Nanobody variants against an ATP synthase subunit

How does a nanobody hold on to a set of beta strands where oily side chains lie among charged and polar ones? Covering nonpolar surface is generally favorable, but a polar group that loses its water needs a new partner. That is the problem posed by this target, an ATP synthase F1 complex delta/epsilon subunit N-terminal domain-containing protein from the Parcubacteria group.

Target sequence: MKLNIYSLKNVLYHGDATAVNCKTTSGEITVLDHHQPLISVLPKGVIKVTDAEQKDRYFEVASGFLEVRDKNEMRMLVEEQ

Starting nanobody: EVQLVESGGGLVQPGGSLRLSCAASGFTDSDYFMSWVRQAPGKGLEWIGRIVYGGFALYNPSLKSLVTISRDNSKNTLYLQMNSLRAEDTATYYCARDNIDSQDGDLGLESLDYWGQGTTVTVSS

In silico complex, binder last:
Amino acid sequence: MKLNIYSLKNVLYHGDATAVNCKTTSGEITVLDHHQPLISVLPKGVIKVTDAEQKDRYFEVASGFLEVRDKNEMRMLVEEQ
Amino acid sequence: EVQLVESGGGLVQPGGSLRLSCAASGFTDSDYFMSWVRQAPGKGLEWIGRIVYGGFALYNPSLKSLVTISRDNSKNTLYLQMNSLRAEDTATYYCARDNIDSQDGDLGLESLDYWGQGTTVTVSS
Repeated sequence: MKLNIYSLKNVLYHGDATAVNCKTTSGEITVLDHHQPLISVLPKGVIKVTDAEQKDRYFEVASGFLEVRDKNEMRMLVEEQ
Repeated sequence: EVQLVESGGGLVQPGGSLRLSCAASGFTDSDYFMSWVRQAPGKGLEWIGRIVYGGFALYNPSLKSLVTISRDNSKNTLYLQMNSLRAEDTATYYCARDNIDSQDGDLGLESLDYWGQGTTVTVSS
């Protein structure tokens, strides 16, 4: 999927991802390629991004929002911790 | 054509409250984030916060306790509620359309592709 993670002032991630793991208010989820559309609110927690080279990156957030869109796109708007 | 029109500015006493409005038209609201920005006299632009279509808002930490951003999608209207106003909150307040997906670099003001004319808030005794 194409993933963008934004804070108020910075782009925290821009690139391809094969998996995104995070907590939502409804529980922990892992978003894979071609996931159906989804909107969720993120509580305090850690976002784990797995890239195409299977390297993991971690982002600590105080809160946020995720949107899985059509065309294998995902974007997140977060408050950094 | 994209139009953003702010209203609700004026003179208010310290400690007072004010709600600004931004009427939006000419684009599909769900495709964009929206932002509030202000500029005090003689100072640079200060980003207040942004809101998604679904109502989640992210705020400048220095202003988070003073402001609430909301929207009414049935009226295509964005709101900025300000409370406990101080003299340093005197500024021109703008709403702007936020096309965050078109930017790969710095966020902030460069993702804002259309701006309203601004509405002026003066906080004075």

All structures here, and all verdicts on whether a swap strengthens, weakens or maintains binding, are computed rather than measured. Each candidate is made from the template, the best design so far, and compared with it. Swaps are always in the binder, and numbering is sequential along each chain, with no antibody scheme.

The starting nanobody cannot be placed reliably on the target, so its CDR3 residue Asp101 has no known contacts. What does swapping Asp101 to Thr do?

Result: The candidate scores below the template, which is kept. Its placement is also uncertain, so contacts cannot explain the drop.

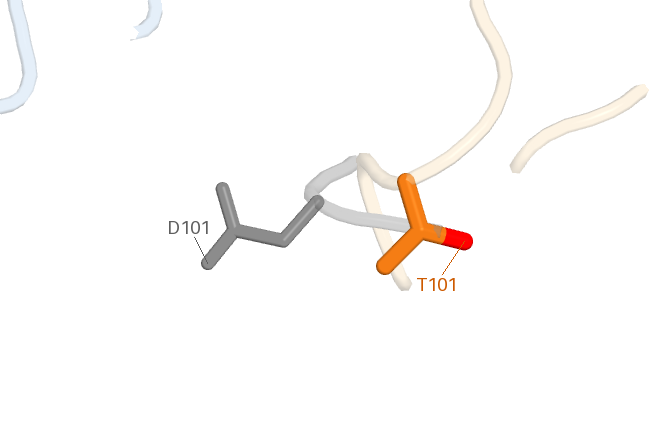
Asp101 to Thr, with the old binder laid onto the new pose, the old side chain gray and the new one orange; target residues, blue in other close-ups, are too distant to draw. In every panel, a dashed line is a polar contact in that particular model; the text counts only contacts that most of the models share.

Leu107, also in CDR3, likewise has no assignable contacts. How does Leu107 to Ser fare?

Result: It comes out ahead in the prediction and becomes the template. The binder now has a defined position, with Ser107 just brushing target Lys9. A small polar side chain may be easier to accommodate here than a bulky, oily one.

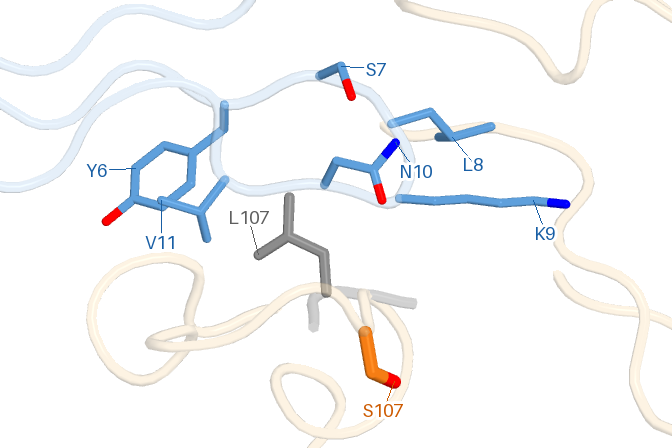
Leu107 to Ser, beside the target stretch from Tyr6 to Val11.

In CDR2, Leu58 rests against target Ser7, Leu8, Leu77, Val78 and Glu79. In CDR3, Gln103 meets target Tyr6 and Val11 and hydrogen-bonds to the Asn10 backbone, while Ser107 grazes target Lys9. What happens with Leu58 to Phe, Gln103 to Tyr and Ser107 to Tyr together?

Result: Predicted binding is far weaker, and the template stands. The binder can no longer be placed with confidence. Three new rings may crowd the interface, but no single swap can be blamed.

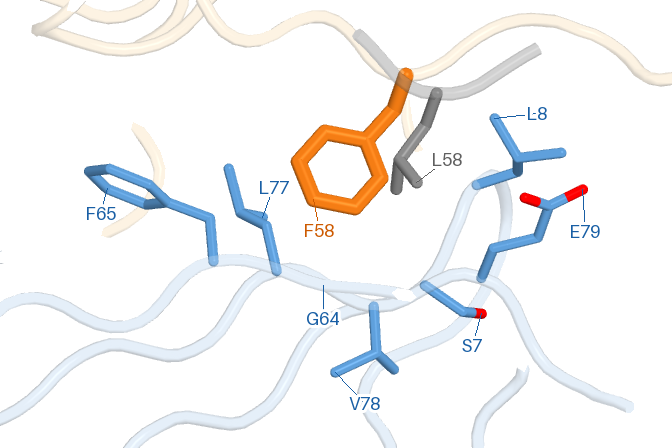
Leu58 to Phe, with target residues including Ser7, Leu8, Leu77, Val78 and Glu79.

Ser102 in CDR3 has no lasting contact with the target. Does Ser102 to Asp change anything?

Result: The candidate is inferior by the score and is set aside. It has no dependable placement, so the contacts do not show why this template responds poorly to the added charge.

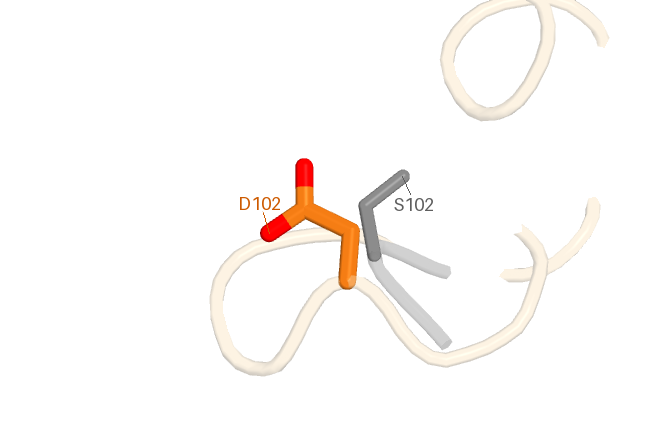
Ser102 to Asp, with no target residue near enough to draw.

Gly54 in CDR2 has no side chain and no regular partner on the target. What follows from Gly54 to Val?

Result: This candidate scores above the template and replaces it. Val54 lies against target Phe65, and covering that ring plausibly helps. Elsewhere, binder Ile100 reaches target Leu77, and binder Gln103 gains a hydrogen bond to the target Ser7 backbone as binder Arg50 loses one.

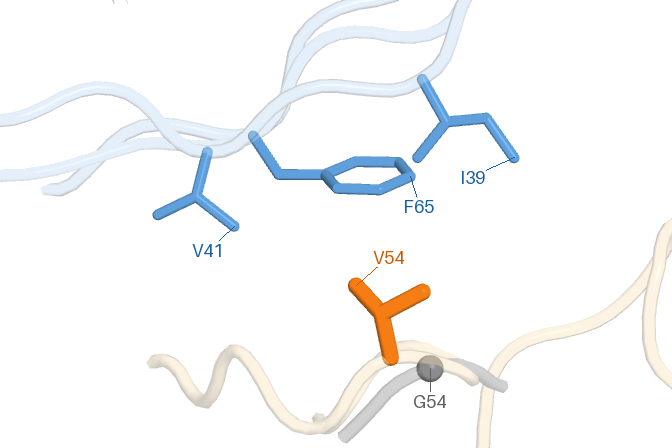
Gly54 to Val, near target Ile39, Val41 and Phe65.

Asp31 in CDR1 makes only glancing contact with target Arg75. What is the effect of reversing its charge, Asp31 to Arg?

Result: The two designs score about level, and Asp31 stays. Arg31 forms a backbone hydrogen bond with target Arg75, and binder Val54 reaches target Ile39. However, binder Ile100 leaves target Arg75 and Leu77, and binder Gln103 loses its bond to target Ser7. The gains and losses may cancel.

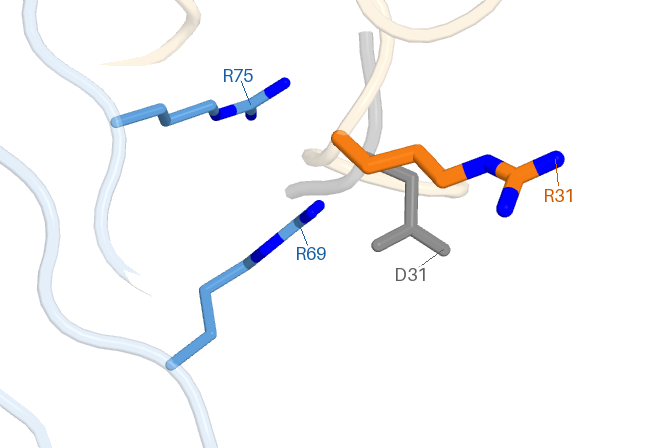
Asp31 to Arg, with target Arg69 and Arg75.

Glu110 in CDR3 does not consistently touch the target. Does shortening it, Glu110 to Asp, matter?

Result: Predicted binding is essentially unchanged, and the template is kept. Asp110 also stays clear of the target and carries the same charge, which probably explains the tie, although binder Phe33 loses contact with target Phe65, and binder Ile100 with target Leu77.

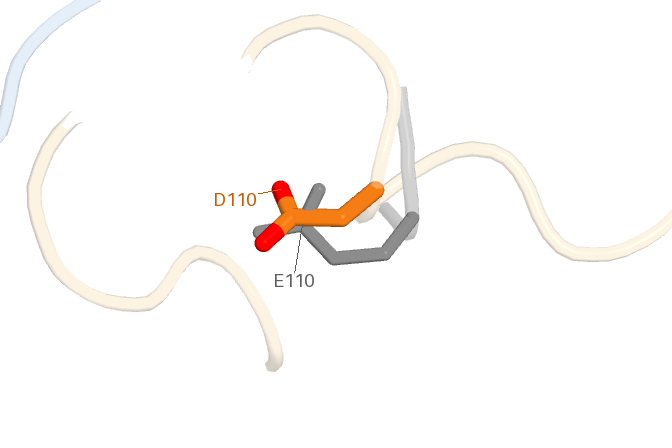
Glu110 to Asp, with no target residue in drawing range.

In CDR2, Phe56 covers target Ser63, Gly64, Phe65 and Leu77, and Leu58 sits in the patch around target Leu8 and Leu77. Asp106 in CDR3 skims target Lys9 and Asn10. How do Phe56 to Leu, Leu58 to Lys and Asp106 to Gln perform together?

Result: By the model, the candidate is far less likely to bind, and none of the swaps is kept. No reliable arrangement emerges. Removing a ring and putting a charge on an oily patch are both plausible costs, but they cannot be separated here.

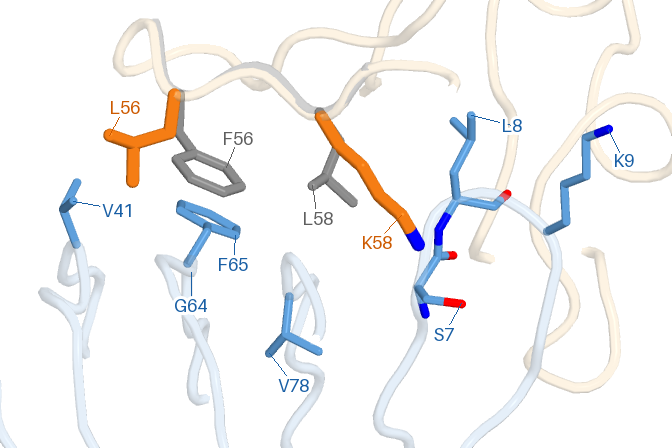
Leu58 to Lys and Phe56 to Leu, laid onto the earlier design's pose, near target Leu8, Gly64, Phe65 and Val78.

Val52 in CDR2 leans on target Phe65. Where does Val52 to Ser rank?

Result: It comes out behind in the prediction, so Val52 remains. Ser52 still touches target Phe65, but a small hydroxyl-bearing side chain is presumably a poorer partner for the ring than valine's methyl groups.

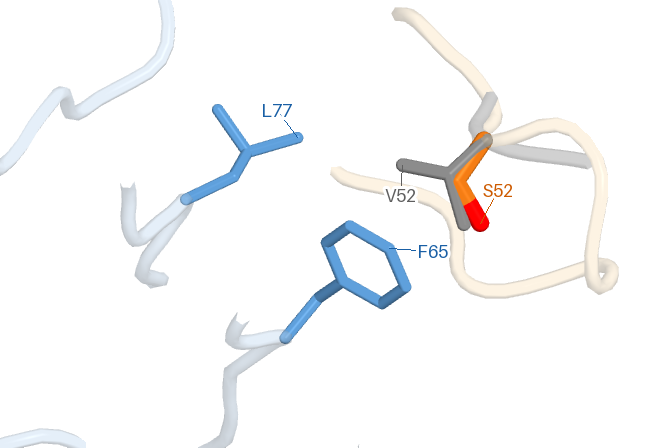
Val52 to Ser, with target Phe65 and Leu77.

Binder Asp31 still lies at the edge of the interface, lightly touching target Arg75. What about Asp31 to Pro?

Result: The candidate is superior by the score and becomes the template. Pro31 has no persistent target contact, so the interface does not explain the gain. Proline restricts the backbone and might steady CDR1.

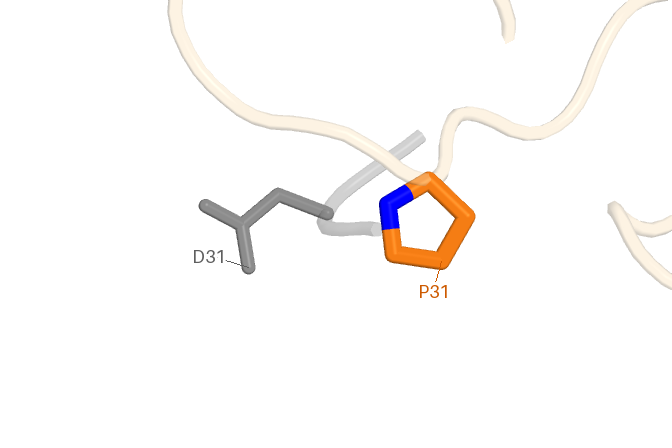
Asp31 to Pro, with the old binder laid onto the new pose and no target residue close enough to show.

In this template, binder Ser107 makes no sustained contact with the target. What comes of Ser107 to Leu, which restores the starting residue?

Result: Predicted binding is weaker, and Ser107 is retained. Leu107 touches target Tyr6, Lys9, Asn10 and Val11, and binder Arg50 meets target Leu8. More contact is not necessarily better: leucine may shield polar groups in this loop from water without bonding to them, which fits the earlier preference for serine.

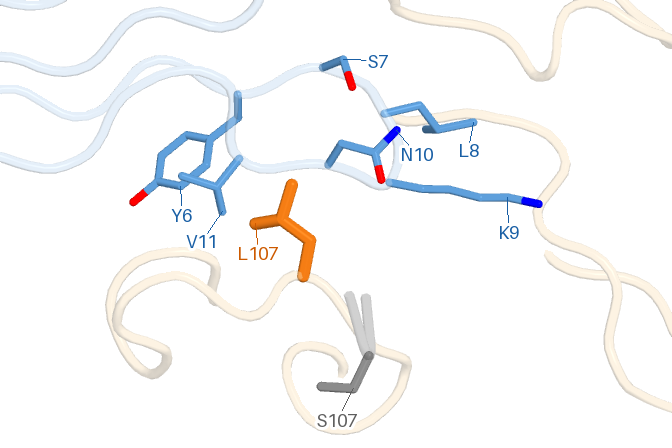
Ser107 to Leu, with the old binder laid onto the new pose, along target Tyr6 to Val11.

Asp29 and Pro31 in CDR1 and Ser102 in CDR3 all lack stable target contacts. How does a candidate combining Asp29 to Phe, Pro31 to Asp and Ser102 to Asp compare?

Result: It scores far above the template, and all three swaps are carried forward. Phe29 and Asp31 have no steady partners. Asp102 forms salt bridges with target Arg69 and Arg75, lies against the latter, and makes a hydrogen bond to Tyr6 and a backbone hydrogen bond with Asn4, despite the like charge of target Glu73 nearby. Binder Tyr53 gains a hydrogen bond to target Arg75, and binder Ser107 meets target Tyr6. Binder Val54, Phe56 and Ile100 lose contact with target Phe65, Leu77 and Arg75, respectively.

The Asp102 network is a tempting explanation, but that swap alone scores below an earlier template. Its value seems to depend on the surrounding sequence, and the credit belongs to the combination.

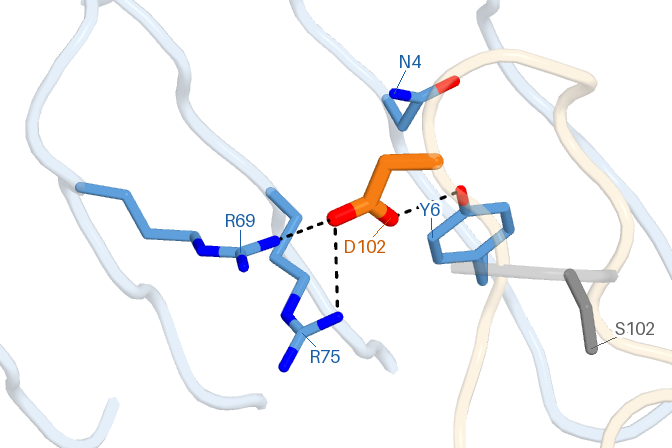
Ser102 to Asp, with the old binder laid onto the new pose, among target Asn4, Tyr6, Arg69 and Arg75.

Gln103 in CDR3 now only grazes target His14. What does Gln103 to Phe bring?

Result: The candidate falls far behind in the prediction, and Gln103 stays. Phe103 lies against target Tyr6, Lys9, Asn10 and Val11. Binder Asp101 forms salt bridges with target Arg69 and Arg75, and binder Ile100 regains Arg75, but binder Asp102 loses its bonds to target Asn4, Tyr6 and Arg69. The ring appears to pull CDR3 into a less favorable arrangement.

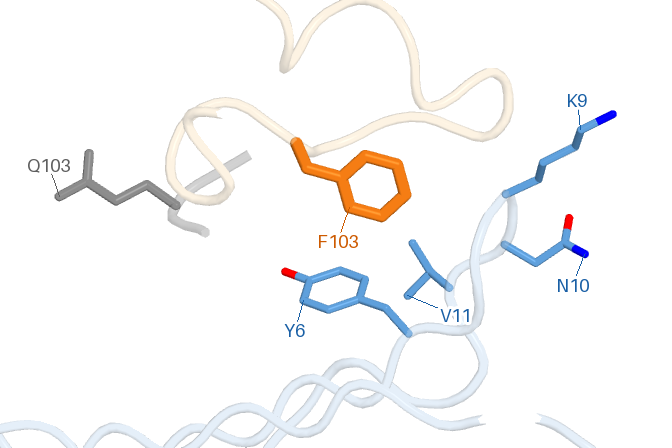
Gln103 to Phe, with the old binder laid onto the new pose, beside target Tyr6, Lys9, Asn10 and Val11.

Tyr53 in CDR2 presses against target Phe65 and Glu67 and hydrogen-bonds to Glu67 and Arg75. How does the model respond to Tyr53 to Phe?

Result: Predicted binding is much weaker, and the template holds. The binder loses its well-defined placement. Since the swap removes only a hydroxyl, that group's bonds to the two charged target residues are probably central to the interface.

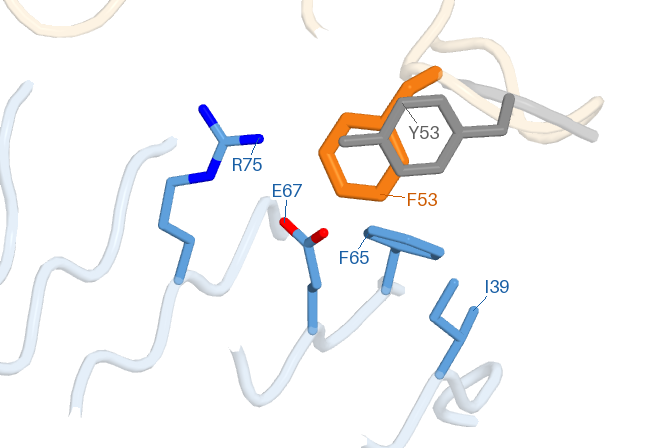
Tyr53 to Phe, with target Ile39, Phe65, Glu67 and Arg75.

Phe56 in CDR2 lies across target Ser63, Gly64 and Phe65. What is the outcome of Phe56 to Ser?

Result: The candidate is far inferior by the score and is dropped. Its position on the target is uncertain. Glycine leaves the target strand open to a flat ring, and serine is likely too small and polar to cover it. This also fits the earlier combination containing Leu56.

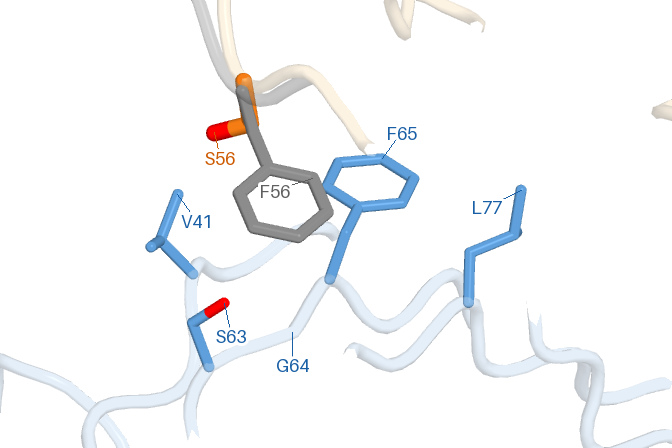
Phe56 to Ser, laid onto the earlier design's pose, near target Ser63, Gly64 and Phe65.

Binder Gln103 still has just its faint contact with target His14. How does Gln103 to Arg turn out?

Result: By the model, it is about as likely to bind as the template, which stays. Arg103 brushes target His14 in the same way. The position seems to accept long, flexible polar side chains more readily than aromatic ones.

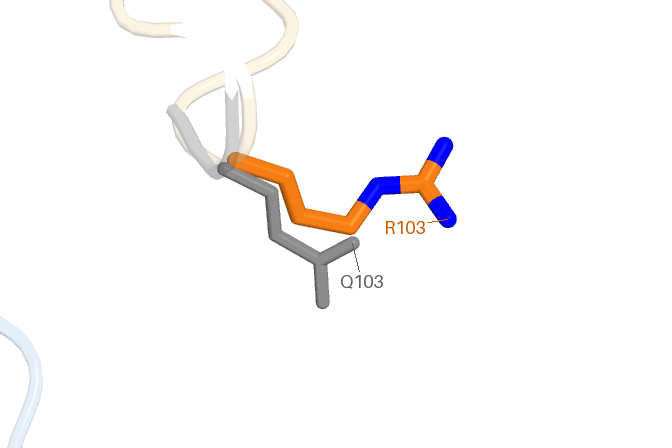
Gln103 to Arg, with no target residue close enough to appear.

Phe33 in CDR1 contacts target Phe65, Arg75 and Leu77. In CDR3, Gly105 skims target Asn4, Tyr6, Val11 and His14, and Ser107 rests on target Tyr6. What do Phe33 to Trp, Gly105 to Glu and Ser107 to Leu do together?

Result: The candidate scores below the template and is not adopted. Trp33 keeps the same partners, Glu105 meets target His14, and Leu107 touches target Tyr6, Lys9 and Asn10. Binder Trp47 and Phe56 reach target Lys9 and Leu77, respectively, and binder Arg50 hydrogen-bonds to the target Leu8 backbone, while binder Asp102 no longer lies snugly against target Arg75. Leu107 may contribute to the drop, given its effect alone, but the other swaps cannot be judged separately.

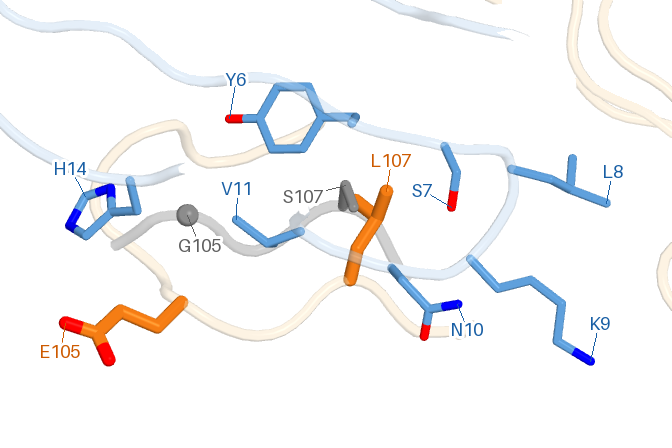
Ser107 to Leu and Gly105 to Glu, with target Tyr6 to Val11 and His14.

The best design overall is the template formed when Phe29, Asp31 and Asp102 enter together. It scores far above the start, with a confidently predicted interface, and differs from it by Asp29 to Phe, Gly54 to Val, Ser102 to Asp and Leu107 to Ser.

Final sequence: EVQLVESGGGLVQPGGSLRLSCAASGFTFSDYFMSWVRQAPGKGLEWIGRIVYVGFALYNPSLKSLVTISRDNSKNTLYLQMNSLRAEDTATYYCARDNIDDQDGDSGLESLDYWGQGTTVTVSS

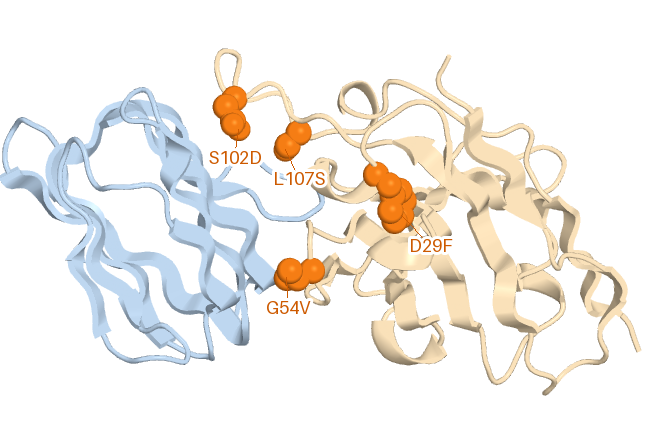
The whole final complex, with the target pale blue, the binder pale orange and side chains that differ from the start as orange spheres.

The predictions favor a binder that covers the target's nonpolar patch around Phe65, Leu77 and Leu8. On the binder, that means rings at Phe33 and Phe56 and aliphatic side chains at Val52 and Leu58, supported by framework Trp47. Valine is also favored over glycine at 54, although its target contact does not persist.

Beside that patch, the predictions favor matched polar partners. Binder Tyr53 needs its hydroxyl for target Glu67 and Arg75. In the final sequence, binder Asp102 pairs with target Arg69 and Arg75, and framework Lys64 with target Glu79. Binder Ile100 and a small Ser107 rest against target Tyr6, while binder position 103 suits a flexible polar residue.

The swaps to avoid, by the model, are serine at binder positions 52 or 56, phenylalanine at 53 or 103, and leucine at 107. In particular, oily bulk against the target loop from Lys9 to Val11 adds contacts yet weakens predicted binding.